Shaping a nanobody to fit a CHRD domain

The surface this nanobody covers is mostly loops and short stretches of strand on a CHRD domain-containing protein from Fictibacillus. It offers an arginine, a tyrosine with hydrophobic neighbours, and turns rich in glycine and proline.

Target sequence: MLKQFLCRLKGDNEVSPVHTRASGTTEFVLSSNGNKLHYRIQVNNVRKLTQVRIHIGPAGKNGPAAAYLFGNINPGISINTGIVTGNITSKDLIGPLQGMPLSKLIEEISAGNAYVNVYSEFCTGGELRGQIDPIK

Starting nanobody: QVQLQESGGGLVQPGGSLRLSCAASGFTFSSYDAYWVRQAPEKGLEWVSTIHPDGKNKYYKDSVKGRFTVSRDNAKNTLYLQMNSLKPEDAAQYYCAAENIGGPGSYYYRGQGTQVTVSS

The predicted pose of the binder on its target:
Amino acid sequence: MLKQFLCRLKGDNEVSPVHTRASGTTEFVLSSNGNKLHYRIQVNNVRKLTQVRIHIGPAGKNGPAAAYLFGNINPGISINTGIVTGNITSKDLIGPLQGMPLSKLIEEISAGNAYVNVYSEFCTGGELRGQIDPIK
Amino acid sequence: QVQLQESGGGLVQPGGSLRLSCAASGFTFSSYDAYWVRQAPEKGLEWVSTIHPDGKNKYYKDSVKGRFTVSRDNAKNTLYLQMNSLKPEDAAQYYCAAENIGGPGSYYYRGQGTQVTVSS
Repeated sequence: MLKQFLCRLKGDNEVSPVHTRASGTTEFVLSSNGNKLHYRIQVNNVRKLTQVRIHIGPAGKNGPAAAYLFGNINPGISINTGIVTGNITSKDLIGPLQGMPLSKLIEEISAGNAYVNVYSEFCTGGELRGQIDPIK
Repeated sequence: QVQLQESGGGLVQPGGSLRLSCAASGFTFSSYDAYWVRQAPEKGLEWVSTIHPDGKNKYYKDSVKGRFTVSRDNAKNTLYLQMNSLKPEDAAQYYCAAENIGGPGSYYYRGQGTQVTVSS
């Protein structure tokens, strides 16, 4: 049973690659009953960070947002290292996952069809991206 | 003050068409994803379509793909949904929504909605 997931956040993973010093990771841990997904976002050297989201889509293609993890904030914040934690339940799902159980998000992640995107004031189409992969 | 106002609903026959509009005010509409969602009686909210700020990245629920077209006019702060080949199962209250501002986990700026009725 897959309970832990990770993505590595890079500008090169954007559909239109972004040259940036910024980087990051997001770790996910699913609760034992499957009803809560804990996340921990770490970002490095992001200028004017505005938001972080989960999207549905395969690598190389953009897709709709399915959950918000941070923000949207205005004005954005510039940070050398930032940590954001939180939890997602089924009530937090939007877009194509609206009204579905949290297990549907886990299915999309396991199929390689979900990614994290980090946005900034200067990269409104996204600055950092990473597909979410199971950790064995 | 943020507002979203839907319009363009009405009564149509199966196979008919309607064009919904959503007027946005009180925020920089051009910077946000915009959504259409719908709710039939005694059912939860159902996602219909998403369009990104650039107006090019568009996504649809499978059951409406090929029949509905989402678009936006950022200069007019307006979101549209062209609905063709309407079916009885499309009857619902339709709402526009913008991305969640100020917190995770829900649509923000949802308006009052506009009713689409498909009679047969």

Residues are numbered sequentially along each chain, without an antibody scheme. All structures and binding effects here are computed predictions, not experimental findings.

At the start, the binder's CDR1 reaches target R53 and Y68, CDR2 lies against the target's N62–P64 loop, and framework W47 rests on target G95 and P96. CDR3 meets target Q51, R53, Y68 and N72. Every mutation is in the binder, and each mutant is compared with the baseline, the best design so far.

1. A34T changes a CDR1 alanine that has no lasting contact with the target. The mutant is expected to be a weaker binder and is set aside. It cannot be placed reliably on the target; perhaps the branched threonine disturbs its binder neighbours D33 and Y35, which hold target R53 and Y68.

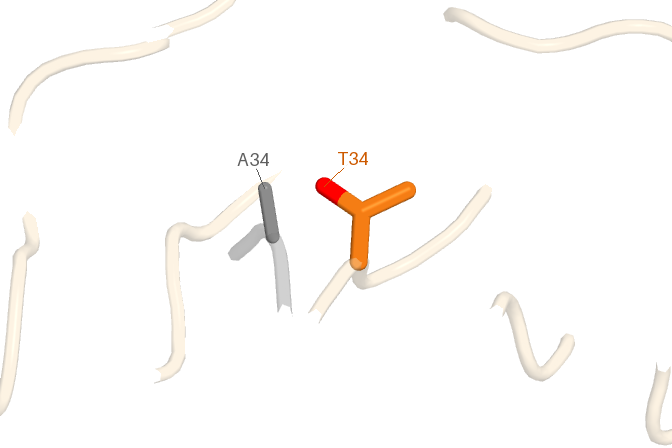
A34T, with no target residue near enough to draw; close-ups show old side chains in gray, new ones in orange and target residues in blue. Dashes in these pictures mark polar contacts in a single prediction; the discussion ignores those that don't recur across predictions.

2. Y32A/H52Y/G103R alters all three CDRs, at residues that graze target N72, G63 and G71, respectively. Predicted binding is about the same, so the baseline stays. The new Y52 hydrogen-bonds to target H55 and the G63 backbone, while A32 and R103 find no steady partner. Elsewhere, binder E99 loses its salt bridge to target R53 and binder N100 leaves target Y68, so gains and losses may cancel.

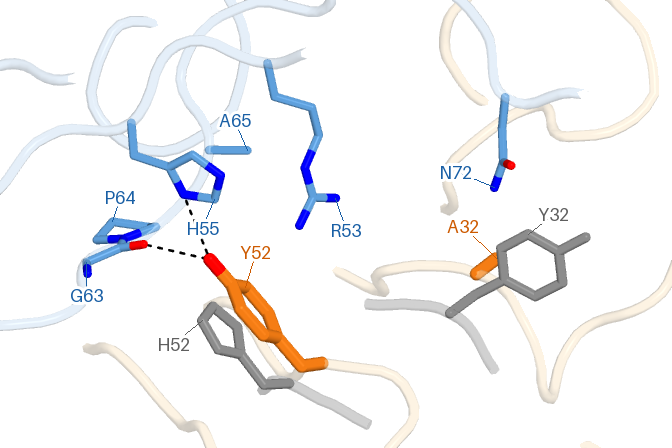
H52Y and Y32A, with target R53, H55, G63, P64, A65 and N72.

3. Y59P replaces the CDR2 tyrosine that lies across target N62, G63 and P64 and hydrogen-bonds to the G63 backbone. The modelled interface deteriorates, and the mutation is dropped. No dependable pose emerges. Proline probably cannot cover this loop as a broad ring does, and may also strain the binder's backbone.

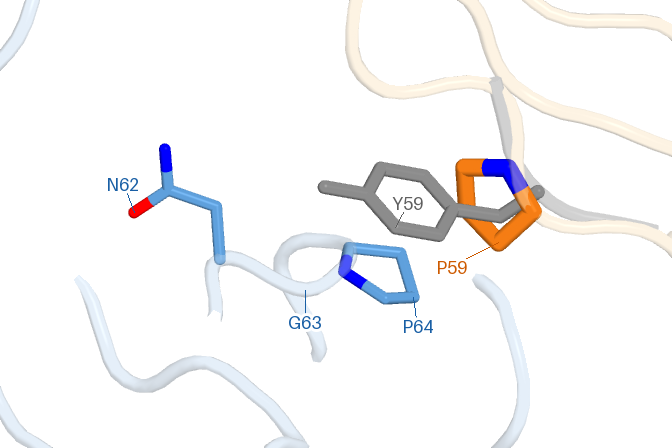
Y59P laid onto the baseline pose, beside target N62, G63 and P64.

4. E99M/N100P/S106D reworks CDR3. Binder E99 forms a salt bridge with target R53 and hydrogen bonds with Q51 and N72; both it and N100 rest against target Y68, while S106 has no steady contact. The modelled interface improves, making this the new baseline. M99 keeps the packing on target Y68, P100 just brushes target N72, D106 stays free, and binder P104 now settles on target L69. Methionine may suit the aromatic surface and proline may stiffen the loop, but this mutant cannot separate their effects.

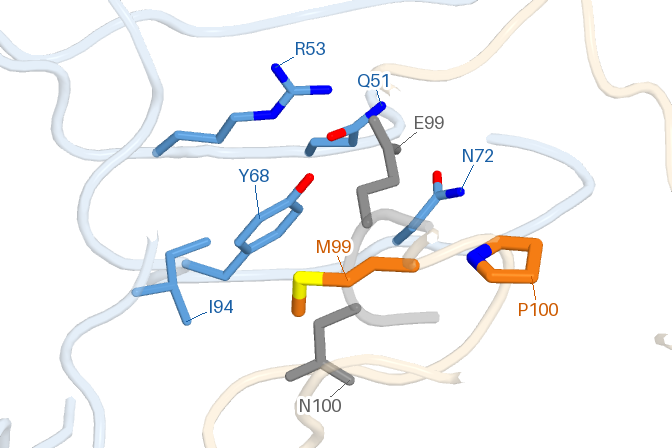
E99M and N100P, with target Q51, R53, Y68, N72 and I94.

5. Y59M removes the ring that covers target N62, G63 and P64, along with its hydrogen bonds to that loop's backbone. A much weaker binder is expected, and the baseline stands. The mutant's placement is uncertain. Hydrophobicity alone seems insufficient here, perhaps because a flexible chain lacks a flat face to lay against the loop.

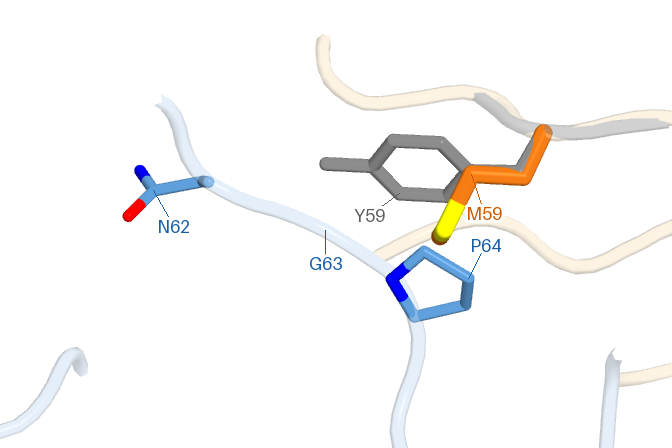
Y59M overlaid on the baseline pose, with target N62, G63 and P64.

6. I101P/G102D changes adjacent CDR3 residues: I101 has no steady partner, while G102 makes a backbone-to-backbone hydrogen bond with target N72. The modelled interface deteriorates sharply, and both mutations are discarded. With no trustworthy pose, the cause is unclear, though either could restrict the backbone shape that this bond needs.

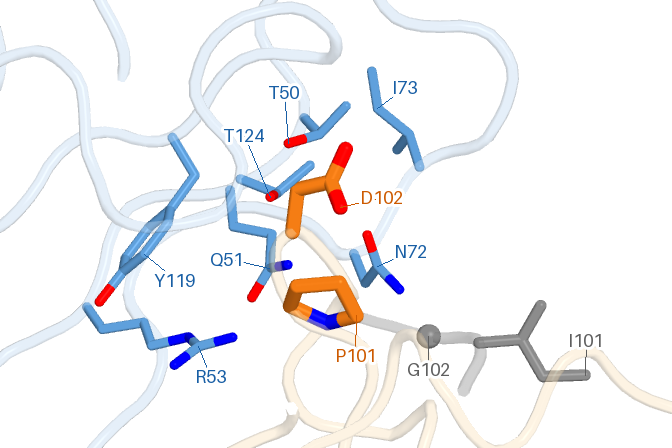
I101P and G102D laid onto the baseline pose, near target residues including Q51, R53, N72 and I73.

7. Y32N/D33S/P100T spans CDR1 and CDR3. Binder Y32 packs against and hydrogen-bonds to target N72, which P100 also skims, and D33 forms a salt bridge with target R53. This mutant is expected to be a far weaker binder and is not kept. Its position on the target is unresolved. Losing the charge pair is a plausible cause, but so are the other changes.

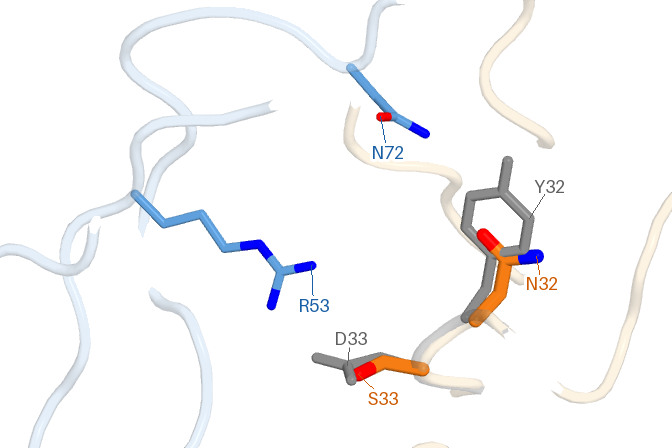
D33S and Y32N overlaid on the baseline pose, with target R53 and N72.

8. Y59W/M99D replaces the tyrosine on the target's N62–P64 loop and the methionine on target Y68. The modelled interface is about as good as before, and the baseline is retained. W59 covers the same loop without the hydrogen bonds, suggesting that an aromatic face matters most. D99 packs against and hydrogen-bonds to target Y68 and forms a salt bridge with R53. One mutation could, however, be masking a cost of the other.

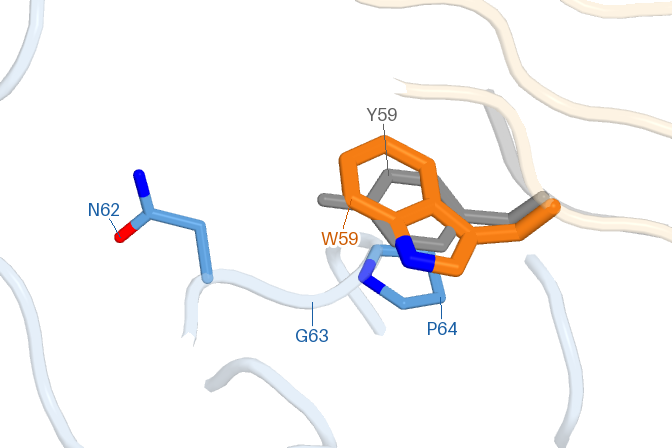
Y59W beside target N62, G63 and P64.

9. I101N swaps a CDR3 isoleucine with no lasting target contact for a polar residue. The result is expected to be a stronger binder and becomes the baseline. N101 has no steady partner either, but the backbone of binder G102 gains a hydrogen bond to target Q51, and binder Y108 packs against target Q98. The benefit appears indirect, perhaps through the way the loop settles.

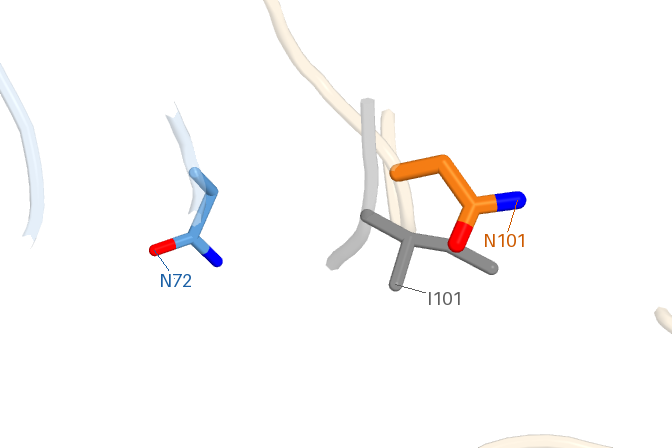
I101N, with target N72.

10. P100N restores the starting asparagine in place of a proline that now makes no consistent target contact. The modelled interface deteriorates greatly, so proline stays. The mutant has no reliable pose. Since little direct contact is at stake, the likely explanation is that proline's ring holds this version of CDR3 in shape.

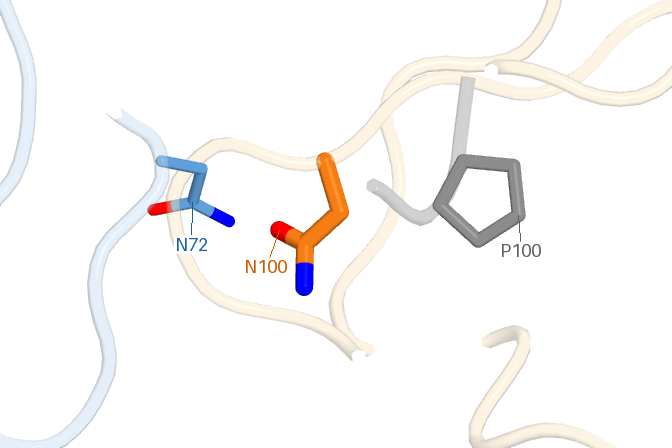
P100N laid onto the baseline pose, near target N72.

11. H52E/D106N changes a residue each in CDR2 and CDR3, neither in steady contact with the target. The modelled interface improves, and both mutations enter the baseline. E52 lightly touches target G63, and N106 grazes target K91 and D92. Binder Y32 gains packing on target N72, while binder G102, P104 and Y108 lose contacts with target Q51, F70 and Q98, respectively. Removing a negative charge near target D92 may help, but the contacts do not clearly explain the gain, and neither mutation is tested alone.

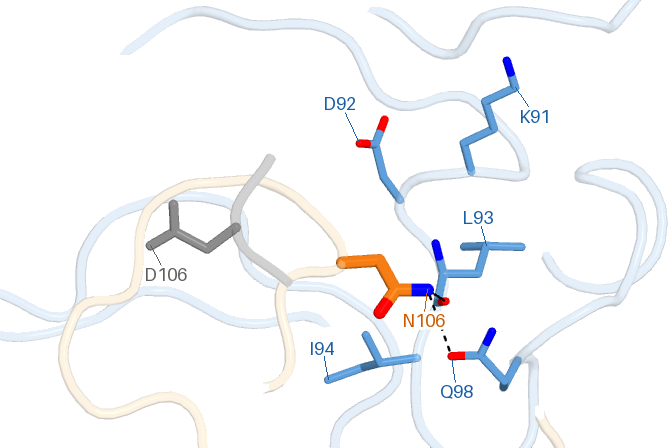
D106N, with the old binder laid onto the new pose, near target K91, D92, L93, I94 and Q98.

12. M99D, this time alone, replaces a methionine nestled against target Y68 and I94. A weaker binder is expected, and methionine remains. D99 still meets target Y68 but not I94, and binder Y32 loses its packing on target N72. The short, charged side chain probably fits this hydrophobic patch less well, and it lacks the salt bridge it makes in mutant 8.

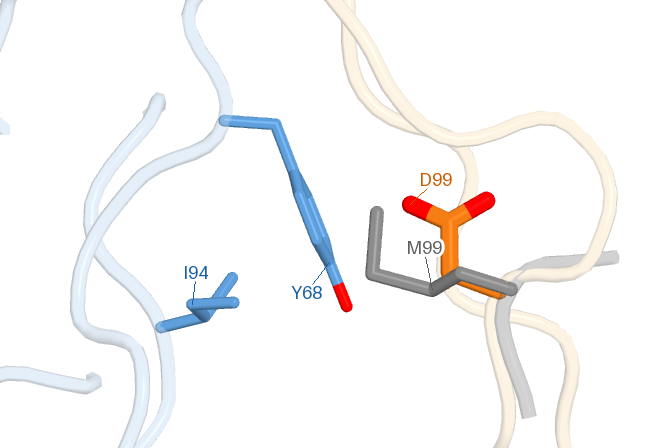
M99D beside target Y68 and I94.

13. K56R/P100N changes a CDR2 lysine with no steady contact and the proline that skims target N72. The mutant is expected to be a much weaker binder and is left behind. R56 finds no partner, and N100 only brushes target G71. Binder Y32 comes away from target N72, and binder Y108 from target I94 and the G95 backbone. Given mutant 10, losing the proline is the likelier cause.

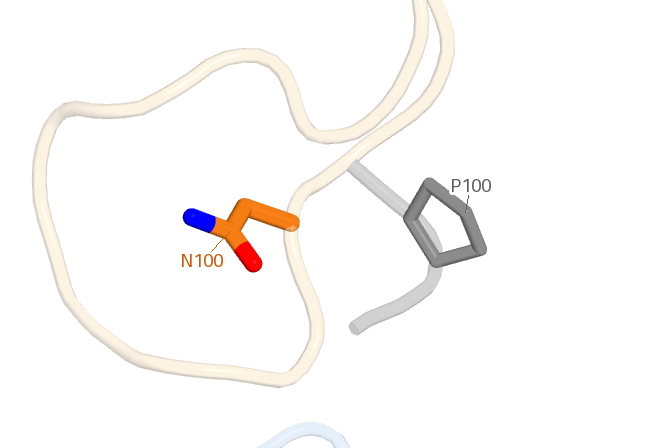
P100N, with the old binder laid onto the new pose and no target residue near enough to draw.

14. N57T/P104R replaces a CDR2 asparagine that grazes target N62 and the CDR3 proline resting on target L69. The modelled interface deteriorates, leaving the baseline unchanged. Neither new residue holds a contact, although binder Y108 gains packing on target Q98. The loss of a compact hydrophobic fit against the leucine may be responsible, but N57T could contribute.

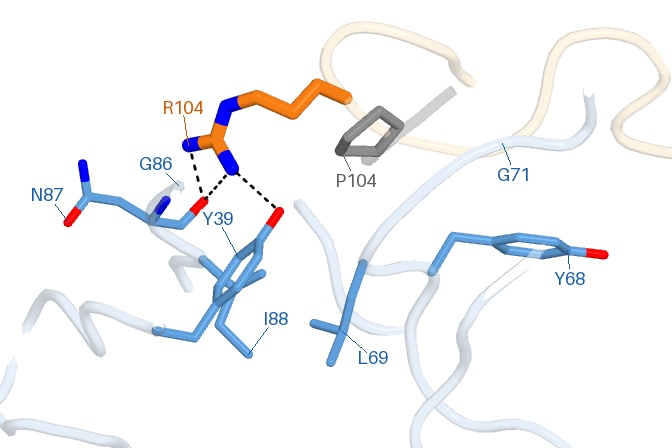
P104R among target residues including Y39, Y68, L69 and N87.

15. G105K puts a long, positive side chain on a CDR3 glycine that lightly touches target D92. This is expected to be a weaker binder, so glycine is kept. K105 only skims target N87 and D92, forming no salt bridge, while binder Y32 gains a hydrogen bond to target N72. These contacts do not explain the decline; the turn may need glycine's flexibility.

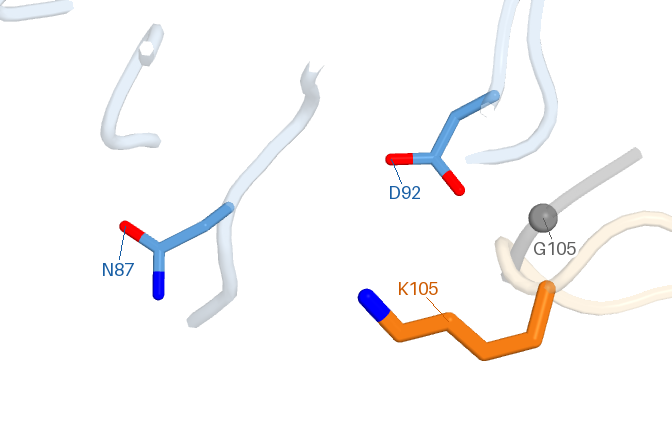
G105K, with target N87 and D92.

16. Y32A/M99E/N106F replaces the tyrosine on target N72, the methionine on target Y68 and I94, and the asparagine grazing target K91 and D92. The modelled interface deteriorates severely, and none is carried forward. No convincing pose is found. Y32A is tolerated within mutant 2 and E99 is present at the start, so the damage may reflect the combination, the altered CDR3 or N106F.

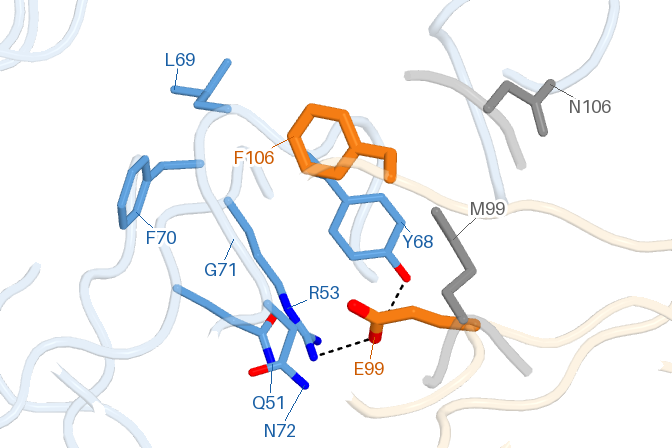
M99E and N106F, with target residues including Q51, R53, Y68, L69 and N72.

17. N57T/N106R changes asparagines at the rim, the first just touching target N62 and the second target K91 and D92. A far weaker binder is expected, and the baseline holds. Neither replacement makes a steady contact. Arginine may be too bulky here or be repelled by target K91, but N57T also appears in mutant 14 and may share the blame.

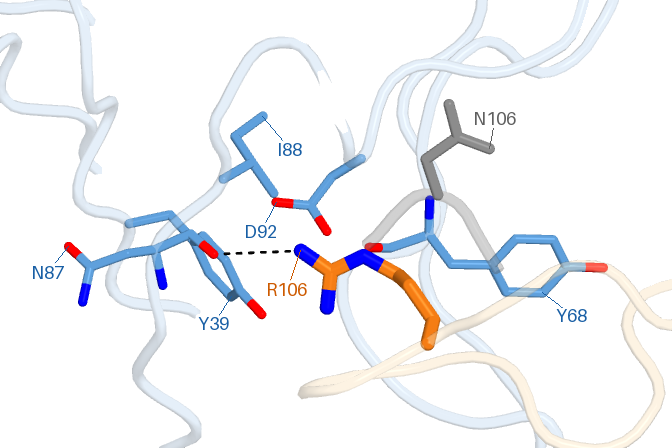
N106R, with the old binder laid onto the new pose, near target Y39, Y68, N87, I88 and D92.

The best design in the series is mutant 11, which carries H52E/E99M/N100P/I101N/S106N relative to the start. It is expected to be a much stronger binder than the starting nanobody, and its interface is predicted with confidence.

Final sequence: QVQLQESGGGLVQPGGSLRLSCAASGFTFSSYDAYWVRQAPEKGLEWVSTIEPDGKNKYYKDSVKGRFTVSRDNAKNTLYLQMNSLKPEDAAQYYCAAMPNGGPGNYYYRGQGTQVTVSS

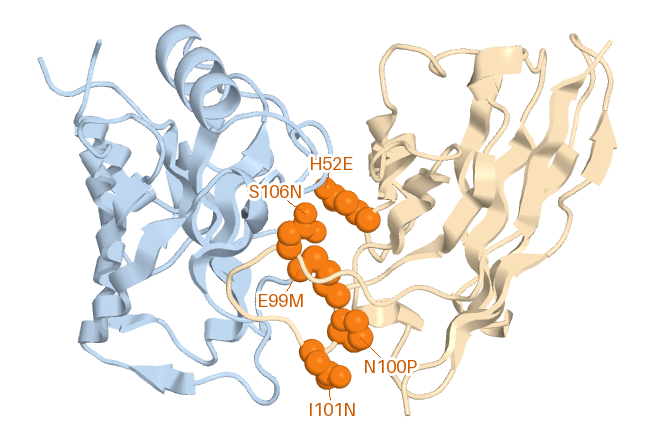
The final complex, with the target in pale blue, the binder in pale orange and side chains that differ from the start as orange spheres.

Against this target, the predictions favor polar anchors surrounded by close packing. Binder D33 pairs with target R53, Y35 hydrogen-bonds to target Y68, Y32 lies on target N72, and W47 covers target P64, G95 and P96, though none of these is varied alone. Binder position 59 suits an aromatic ring over the target's N62–P64 loop, and position 99 a long hydrophobic side chain, such as methionine, reaching target Y68 and I94.

In the rest of CDR3, shape seems to matter as much as contact. The predictions favor proline at 100 and asparagine at 101, and the best design has a small, neutral polar residue at 106. In that loop, binder G102 and G103 bond backbone to backbone with target N72 and G71, P104 rests on target L69, and Y108 meets target I94 and the G95 backbone. The changes to avoid are losing the binder's aromatic ring at 59 or proline at 100, putting threonine at 34 and, more tentatively, placing long, positive side chains at 104 to 106.